# Swapping side chains in an antibody against a PilZ domain protein

Our target was a PilZ domain-containing protein from Gammaproteobacteria. Its site combined helices, strands and loops, with aromatic and aliphatic side chains lying among charged ones.

Target sequence: MNASAPSPRQGILLLKIKDVNSLYISYMPFLKNGGLFAPTAQRYNLGDEVALLVTLIDESERLSVAGKVVWITPVGAQGNRTAGVGIQFNESSESEAARQRIEGLLAGSLTSERPTQTM

Starting antibody Fv: VH: EVQLVQSGAEVKKPGESLKISCKGSGYTETSQYIGWVRQMPGKGLEWMGIILTYTGDARYSPSFQGQVTISADKSISTAYLQWSSLKASDTAMYYCARLDFEHPSFEFWGQGTLVTVSS VL: DIVMTQSPDSLAVSLGERATINCKSSQSLGNSETKTPNFAWYQQKPGQPPKLLIYWASTRESGVPDRFSGSGSGTDFTLTISSLQAEDVAVYYCQQARLPTITFGQGTKVEIK

Co-folded model of the target and the binder:
């Protein structure tokens, strides 16, 4: 539910991630429940609530997760940064499943090593 | 331009508490990843932990978990590193640094805060 | 945690000669298709904070001279100074940030021979 006028708080953000290296760049693991960076020129405020709909790699995997904007890279940011927003996943079973799936894809595709690391 | 200004040098006794600060400026807005790095005299760099200033959520290196507290006050763009009870082995230079999310590396560094703990 | 091991610990090189520093991670930081591994090199001169030189293993930070170059992938990375200058005397650190952890190598001291 949108909390107040004129705030369009319940936005839907579509994110298509075409390959594992794009997922690697987009994933924000320091965020408490995990999160994703979504490139966009659309303006957001910190704290905006977002329903994030993600299509992973060849459209074979889809993730749906609610989150909040916790990071903004504005259009024209220094260093030719990609404009967009970082969405921290809300605490939920859907978010945990999304986080585990993303981390599994990254671990499986980025390393040929067999060690198990404790975090 | 982006600047990180740290609080001044500290001379303390074992058992005393301490909170040092890192104030950022020149940002376009938003949340910042601020990390803390220890350098013991004559030694290398050790990552202690990182905080996203908007959320106040910190993550620690396993070696420093439970040893220090990292916090932030986003209203004044300041991150903190805090000890409840200093030890002589805490004698070191402490740097804060801003992590670039897109290429996770520390692109801006504070000038350092020398902490000396001696009886 | 991912351990970053540099070699050598110290290196003496004549002015104008090539200096080469190696860094090995205990776990892979990417595969052969990863063009932006989360790996960086820093320079620290005496009495100064570290300065970022290279990110994504091979991309020079703005203002860094082109005599500095980085290469490597997976577990093996290299910093090269093609023609050592007097102002390059420093300690050099590698760093991984295959999140959520960040670790530095132990450092390599570069001196003029």
């Amino acid at each position: 539910m949108n909390a107040s006028a004129p705030s369009p708080r319940q936005g839907i953000l579509l994110l298509k991630i075409k390959d594992v290296n794009s997922l690697y760049i987009s994933y924000m693991p320091f965020l408490k429940n995990g999160g994703l960076f979504a490139p966009t020129a659309q303006r957001y405020n910190l704290g905006d609530e977002v329903a994030l709909l993600v299509t992973l790699i060849d459209e074979s995997e889809r993730l749906s997760v609610a989150g909040k904007v916790v990071w903004i890279t504005p259009v024209g940011a220094q260093g030719n940064r990609t404009a967009g927003v970082g969405i921290q996943f809300n605490e939920s079973s859907e978010s945990e499943a999304a986080r585990q799936r993303i981390e599994g894809l990254l671990a499986g595709s980025l390393t040929s090593e067999r060690p198990t690391q404790t975090m | 331009e982006v600047q990180l200004v740290q609080s001044g040098a500290e001379v303390k006794k074992p058992g005393e508490s301490l909170k040092i600060s890192c104030k950022g400026s020149g940002y376009t807005e938003t949340s910042q990843y601020i990390g803390w790095v220890r350098q013991m005299p004559g030694k290398g760099l050790e990552w202690m932990g990182i905080i996203l200033t908007y959320t106040g959520d910190a993550r620690y290196s396993p070696s420093f978990q439970g040893q220090v507290t990292i916090s932030a006050d986003k209203s004044i763009s300041t991150a903190y590193l805090q000890w409840s009870s200093l030890k002589a082995s805490d004698t070191a230079m402490y740097y804060c640094a801003r992590l670039d999310f897109e290429h996770p590396s520390f692109e801006f560094w504070g000038q350092g805060t020398l902490v000396t703990v001696s009886s | 945690d991912i351990v970053m091991t540099q070699s050598p610990d110290s290196l003496a090189v004549s002015l104008g000669e090539r200096a080469t520093i190696n860094c090995k991670s205990s776990q892979s930081l990417g595969n052969s298709e990863t063009k932006t591994p989360n790996f960086a090199w820093y320079q620290q001169k005496p009495g100064q904070p570290p300065k970022l030189l290279i990110y994504w293993a091979s991309t020079r930070e703005s203002g860094v001279p082109d005599r500095f170059s980085g290469s490597g992938s997976g577990t093996d990375f290299t910093l090269t100074i093609s023609s050592l200058q007097a102002e390059d005397v420093a300690v050099y650190y590698c760093q991984q940030a295959r999140l959520p952890t960040i670790t530095f190598g132990q450092g390599t001291k570069v001196e003029i021979k």

All structures and outcomes here were predicted by computation, and none was tested in the laboratory. H: and L: mark the antibody's heavy and light chains, each numbered sequentially, and residues without a prefix belong to the target. Each variant was built on the working design, the best up to that point, and compared with it.

## H:Tyr33→Trp, H:Thr55→His and H:Glu107→Asp

At the start, H:Tyr33 rested against Phe30 and Trp71, H:Thr55 touched Val70, and H:Glu107 formed a salt bridge with Arg81. Per the model, these swaps probably impaired recognition severely, and they were dropped.

No reliable pose emerged, leaving no new contacts to inspect. Crowding by the larger rings, or the shorter reach of aspartate, may have contributed.

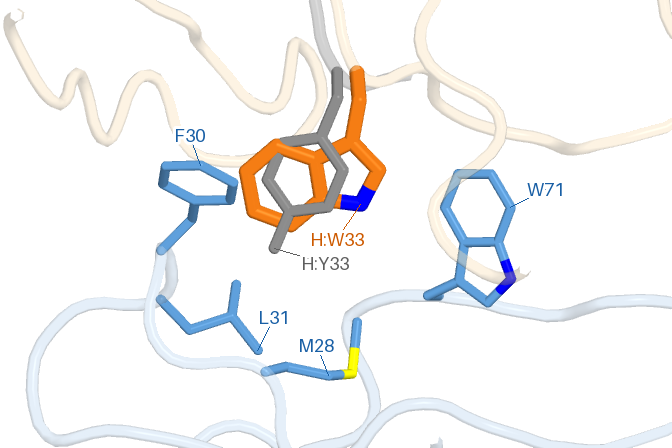
H:Tyr33→Trp beside Met28, Phe30, Leu31 and Trp71, with the old side chain gray, the new one orange and target residues blue. Each close-up shows one of several predicted models, with close polar atoms joined by dashes; the description keeps to bonds found in a majority of the models.

## H:Phe101→Ile, H:Pro104→Arg and L:Pro100→Arg

H:Phe101 lay against Met28, Phe37 and Trp71. H:Pro104 had no stable contact, and L:Pro100 only grazed Pro29 and Phe30. This variant was predicted to be a far stronger binder and became the working design.

H:Ile101 kept only Trp71, but H:Arg104 hydrogen-bonded to the backbone of Tyr24 and Tyr27 and leaned on Pro29. L:Arg100 formed a salt bridge with Glu103, although near the positive Arg99. Arginine suits exposed backbone carbonyls, a plausible source of the gain, though no swap was tested alone.

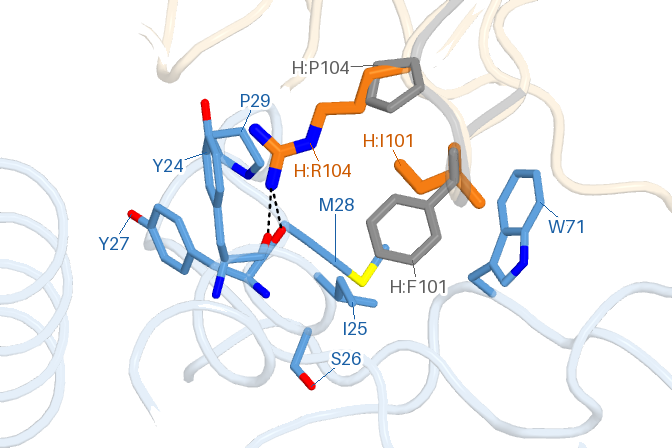
H:Phe101→Ile and H:Pro104→Arg with Tyr24, Tyr27, Met28, Pro29 and Trp71.

## H:Ser31→Asn, L:Ser28→Arg and L:Thr34→Phe

All three original residues made hydrogen bonds: H:Ser31 to the Val70 backbone, L:Ser28 to the Leu110 backbone, and L:Thr34 to Asn21. The variant roughly kept its predicted affinity and was not adopted.

H:Asn31 preserved its bond, L:Arg28 paired with Glu113, and L:Phe34 covered Tyr24, Ser109 and Leu110. The new contacts may simply have balanced the hydrogen bonds given up.

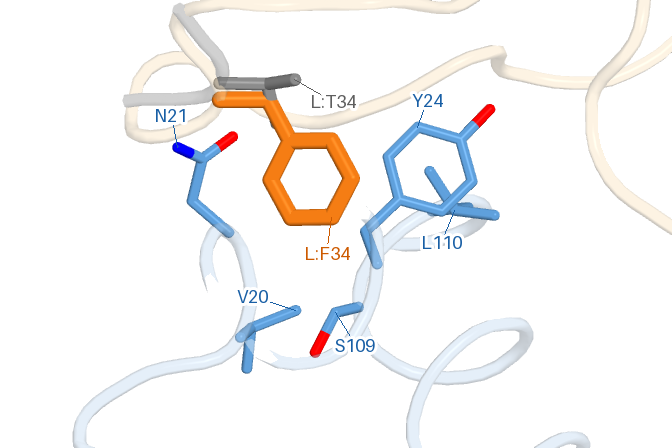
L:Thr34→Phe among Asn21, Tyr24, Ser109 and Leu110.

## H:Thr30→Ser, H:Asp57→Asn and L:Arg100→Tyr

H:Thr30 brushed Leu46, H:Asp57 lay against Lys32, and L:Arg100 held its salt bridge to Glu103. According to the model, the swaps probably impaired recognition, so the working design stood.

H:Ser30 bonded to the Ile72 backbone, and L:Tyr100 to Arg99 and Glu103. However, H:Asn57 scarcely reached Lys32, and H:Ser31 lost Leu46 and Val70. Removing a negative charge beside the lysine may have hurt, but the cause was not isolated.

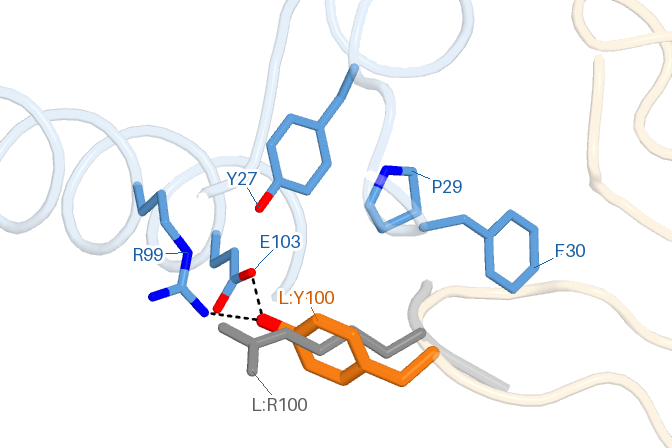
L:Arg100→Tyr with Pro29, Arg99 and Glu103.

## H:Tyr33→Gln, H:Ile50→Val and L:Arg100→Ser

Here three side chains shrank: H:Tyr33 on Phe30 and Trp71, H:Ile50 on Phe30, and L:Arg100 opposite Glu103. In computed binding, this variant was about level with the working design, which stayed.

H:Val50 still met Phe30, while H:Gln33 and L:Ser100 made only glancing contacts. The Glu103 salt bridge therefore seemed dispensable, perhaps because removing the arginine also relieved repulsion from Arg99.

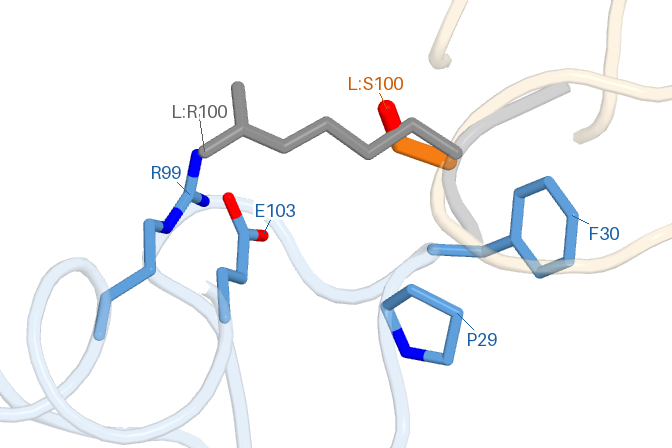
L:Arg100→Ser near Pro29, Phe30, Arg99 and Glu103.

## H:Thr30→Arg, L:Leu29→Phe and L:Pro37→Leu

H:Thr30 and L:Pro37 lightly touched Leu46 and Tyr24, respectively, and the L:Leu29 backbone bonded to Tyr24. The variant's modelled affinity held about steady, and it was set aside.

The pose shifted, with H:Arg30 against Leu46 and Ile72, L:Phe29 against Leu110, and L:Leu37 against Asn21, Tyr24 and Ile25. Losses, including the Tyr24 hydrogen bond, may have offset this extra packing.

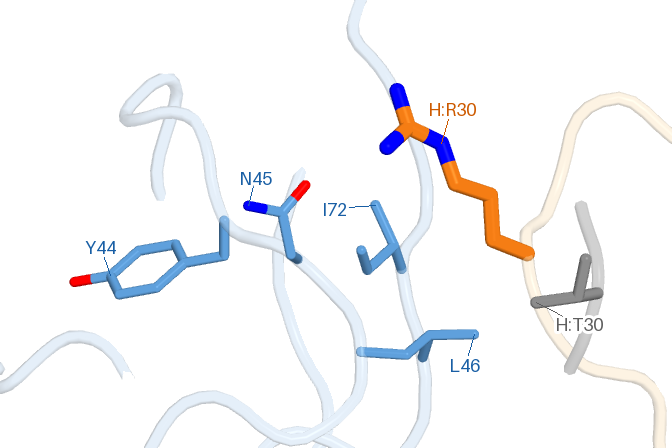
H:Thr30→Arg near Leu46 and Ile72, with the old binder superimposed on the new pose.

## H:Glu102→Phe, L:Thr34→Val and L:Pro37→Ile

H:Glu102 hydrogen-bonded to Thr82, L:Thr34 bonded to Asn21 and touched Tyr24, and L:Pro37 skimmed Tyr24. Per the model, these swaps probably enhanced recognition, and all three were carried forward.

H:Phe102 settled against Ile25 and Phe37, L:Val34 stayed on Tyr24, and L:Ile37 found no lasting partner. Elsewhere, H:Thr30 gained Leu46 and a bond to the Ile72 backbone. Covering hydrophobic surface plausibly outweighed the lost hydrogen bonds, though the credit belonged to the set.

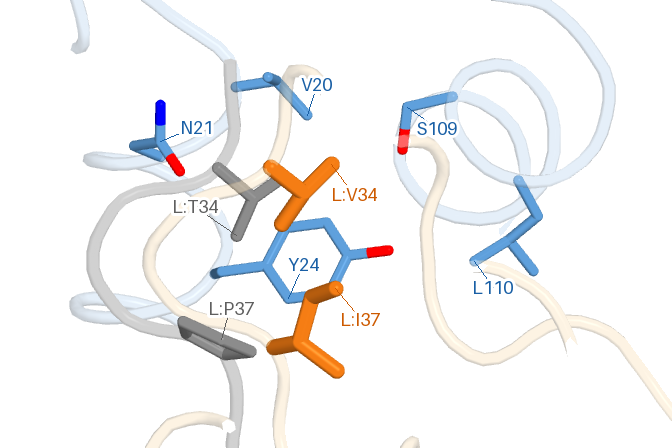
L:Thr34→Val and L:Pro37→Ile beside Val20, Asn21 and Tyr24.

## L:Thr36→Asn, L:Ala97→Gly and L:Arg98→Phe

L:Thr36 hydrogen-bonded to Asn21 and touched Ile25, L:Ala97 had no steady contact, and L:Arg98 rested on Leu110. The variant essentially kept its predicted affinity, leaving the working design unchanged.

L:Phe98 nestled among Tyr24, Leu106 and Leu110. Meanwhile, L:Asn36 lacked threonine's bond to the Asn21 backbone, and L:Glu33 lost its own bond to Asn21. Gains in one loop may have cancelled losses in another.

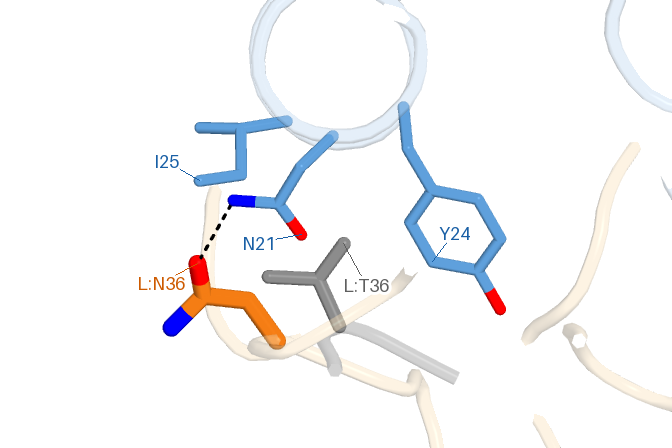
L:Thr36→Asn with Asn21, Tyr24 and Ile25.

## H:Asp57→Glu, H:His103→Thr and L:Asn38→Ala

H:Asp57 contacted Lys32, H:His103 had no regular partner, and L:Asn38 grazed Tyr24. This variant was predicted to bind much like the working design and was not retained.

H:Glu57 kept Lys32 and bonded to Gln88, H:Thr103 remained unengaged, and L:Ala38 met Tyr24 through packing and a backbone bond. Preserving the acid and changing two marginal residues probably disturbed little.

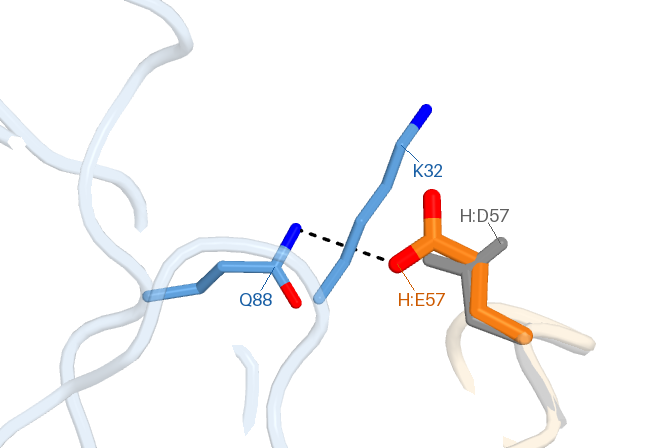
H:Asp57→Glu next to Lys32 and Gln88.

## H:Tyr33→Phe, H:Phe102→Glu and L:Thr36→Asn

H:Tyr33 sat on Phe30 and Trp71, H:Phe102 on Ile25 and Phe37, and L:Thr36 on Asn21 and Ile25. The variant retained about the same computed affinity and went no further.

H:Phe33 additionally reached Met28 and Leu31, whereas H:Glu102 left the hydrophobic patch and hardly touched Arg81 and Thr82. L:Asn36 kept part of the bonding to Asn21. Better packing by H:Phe33 may have compensated for the other changes.

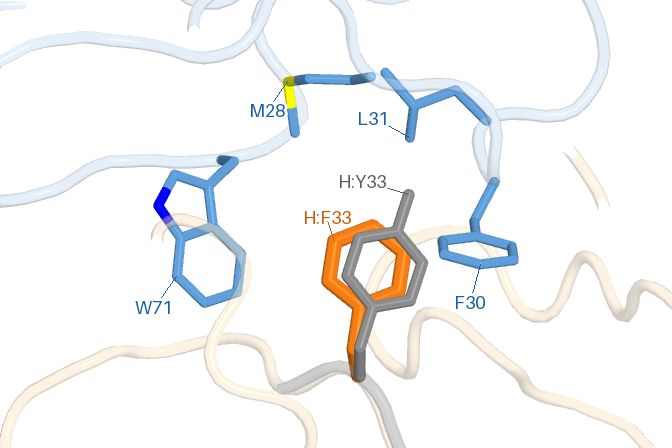
H:Tyr33→Phe among Met28, Phe30, Leu31 and Trp71.

## H:Thr30→Leu, H:Asp57→Glu and H:Leu99→Tyr

H:Thr30 engaged Leu46 and Ile72, H:Asp57 touched Lys32, and H:Leu99 touched Phe30. Per the model, the swaps probably left recognition intact, and the working design remained.

Each replacement kept those partners, although H:Leu30 could not make threonine's side-chain hydrogen bond. These positions seemed tolerant of larger residues that did much the same job.

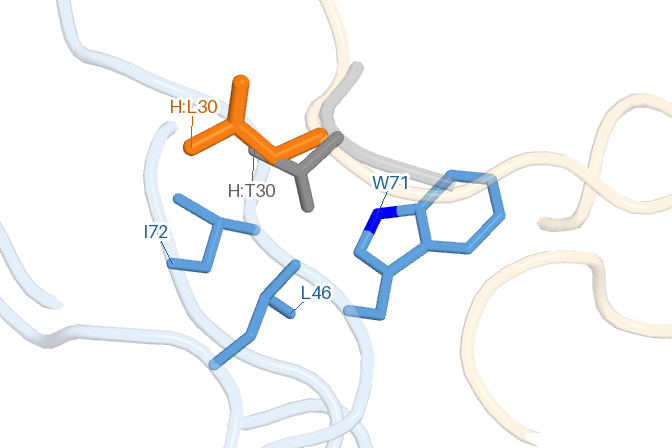
H:Thr30→Leu beside Leu46, Trp71 and Ile72.

## H:Gly26→Tyr, H:Ser31→Arg and H:Arg59→Val

H:Gly26 brushed Gln78, H:Ser31 brushed Val70 and Trp71, and H:Arg59 lay on Phe30 near Arg99. This variant was a weaker binder in the prediction and was discarded.

H:Tyr26 made no stable contact, and H:Val59 kept Phe30. H:Arg31 reached Leu46, Trp71 and Ile72, while H:Glu29 and H:Thr30 lost contacts there. The arginine may have displaced its neighbours, or losing glycine may have strained the loop.

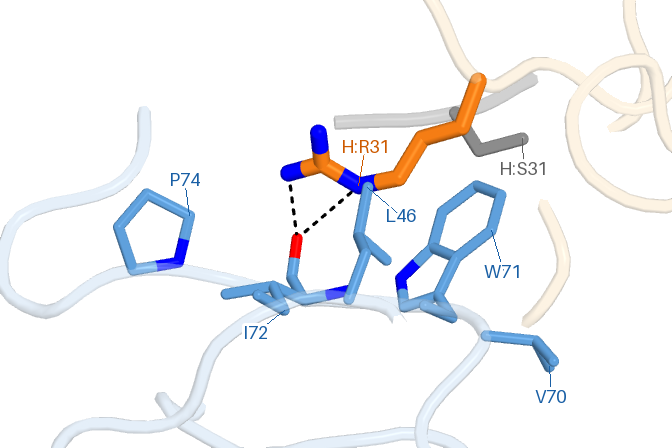
H:Ser31→Arg with Leu46, Val70, Trp71 and Ile72.

## H:Tyr54→Arg, L:Ser32→Tyr and L:Leu99→Ile

H:Tyr54 covered Leu46 and Val70 and bonded to the Gly47 backbone. L:Ser32 had no steady partner, and L:Leu99 touched Tyr27 and Glu103. The variant lost predicted affinity and was dropped.

H:Arg54 kept only Leu46, and L:Ile99 only Glu103, while L:Tyr32 reached Arg114 and Pro115. That new contact near the target's tail apparently could not replace the fit of the original tyrosine and leucine.

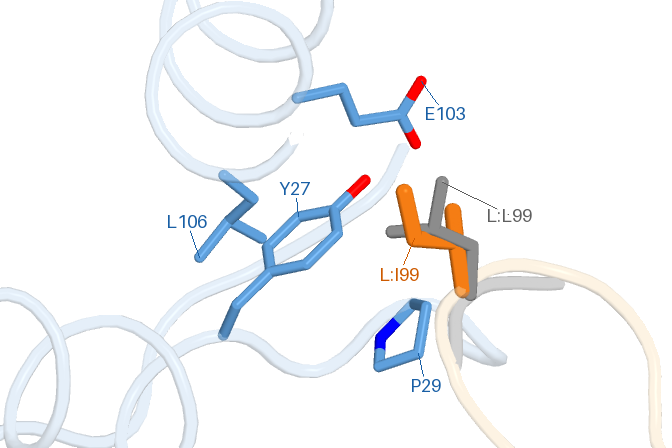
L:Leu99→Ile near Tyr27, Pro29, Glu103 and Leu106.

## H:Thr55→Arg, L:Thr36→Pro and L:Ile102→Thr

H:Thr55 touched Val70, L:Thr36 bonded to Asn21 through backbone and side chain, and L:Ile102 pressed on Phe30. Per the model, these swaps probably impaired recognition greatly, and none was kept.

H:Arg55 held Val70 and bonded to Gln88, but L:Pro36 retained only Ile25, and L:Thr102 scarcely met Phe30. L:Asn31 also lost its bonds to Ser109. Proline lacks both a hydroxyl and a backbone NH, so it may have unsettled this loop, compounding the thinner packing around Phe30.

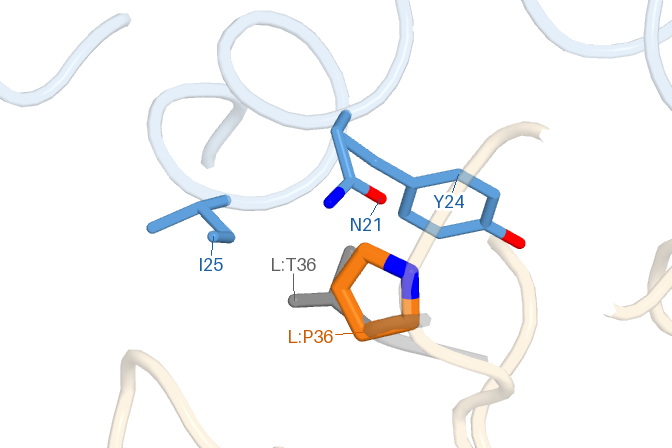
L:Thr36→Pro beside Asn21, Tyr24 and Ile25.

## H:Tyr33→Phe, H:Leu99→Met and L:Arg98→Phe

H:Tyr33 contacted Phe30 and Trp71, H:Leu99 met Phe30, and L:Arg98 met Leu110. The variant gained predicted affinity and became the working design.

H:Phe33 added Met28 and Leu31, H:Met99 stayed on Phe30, and L:Phe98 added Tyr24 and Leu106. Shedding a hydroxyl and a charge likely suited these nonpolar surfaces. Each phenylalanine had appeared earlier, with different companions, without a net gain, so no single swap could claim this one.

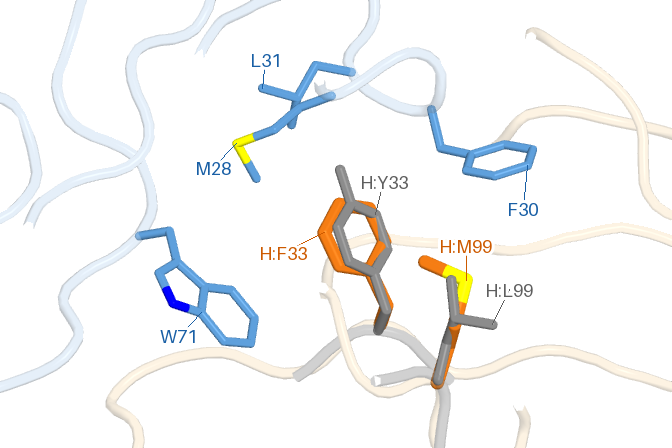
H:Tyr33→Phe and H:Leu99→Met with Met28, Phe30, Leu31 and Trp71.

## What this target wanted from a binder

That last variant was the best overall, predicted to bind far better than the start, with a confidently modelled interface.

Final sequence: VH: EVQLVQSGAEVKKPGESLKISCKGSGYTETSQFIGWVRQMPGKGLEWMGIILTYTGDARYSPSFQGQVTISADKSISTAYLQWSSLKASDTAMYYCARMDIFHRSFEFWGQGTLVTVSS VL: DIVMTQSPDSLAVSLGERATINCKSSQSLGNSEVKTINFAWYQQKPGQPPKLLIYWASTRESGVPDRFSGSGSGTDFTLTISSLQAEDVAVYYCQQAFLRTITFGQGTKVEIK

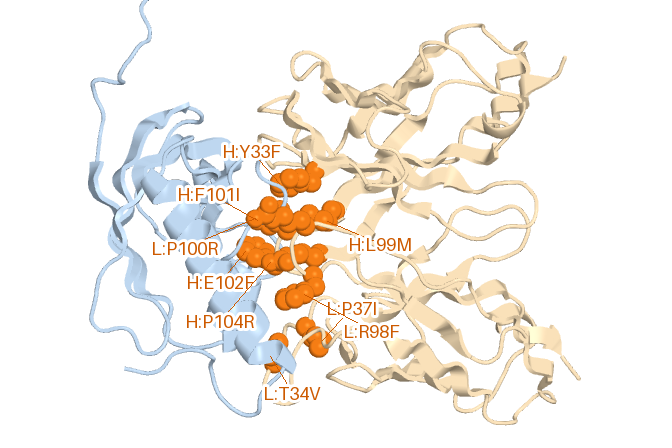
The final complex, with the target pale blue, the binder pale orange and side chains that differ from the start as orange spheres.

The predictions favored a hydrophobic collar around Phe30, built from H:Phe33, H:Trp47, H:Ile50, H:Met99 and L:Ile102. They also favored aromatic rings on two further patches: H:Phe102 on Ile25 and Phe37, and L:Phe98 on Tyr24, Leu106 and Leu110.

Around that packing, the preferred designs supplied hydrogen bonds from H:Arg104 to the Tyr24 and Tyr27 backbone, from H:Tyr54 to the Gly47 backbone, and from a small polar residue, L:Thr36, to Asn21. They kept the acids H:Asp100 and H:Glu107 opposite Arg81, and H:Asp57 beside Lys32. The salt bridge to Glu103 appeared optional.

The swaps to avoid were judged only in combination. The largest predicted losses came with sets containing H:Trp33 and H:His55, or L:Pro36 and L:Thr102, and milder ones with sets containing H:Arg31, H:Arg54 or H:Asn57. Extra contacts often brought no gain, and the predictions favored covering nonpolar patches while keeping these polar anchors in place.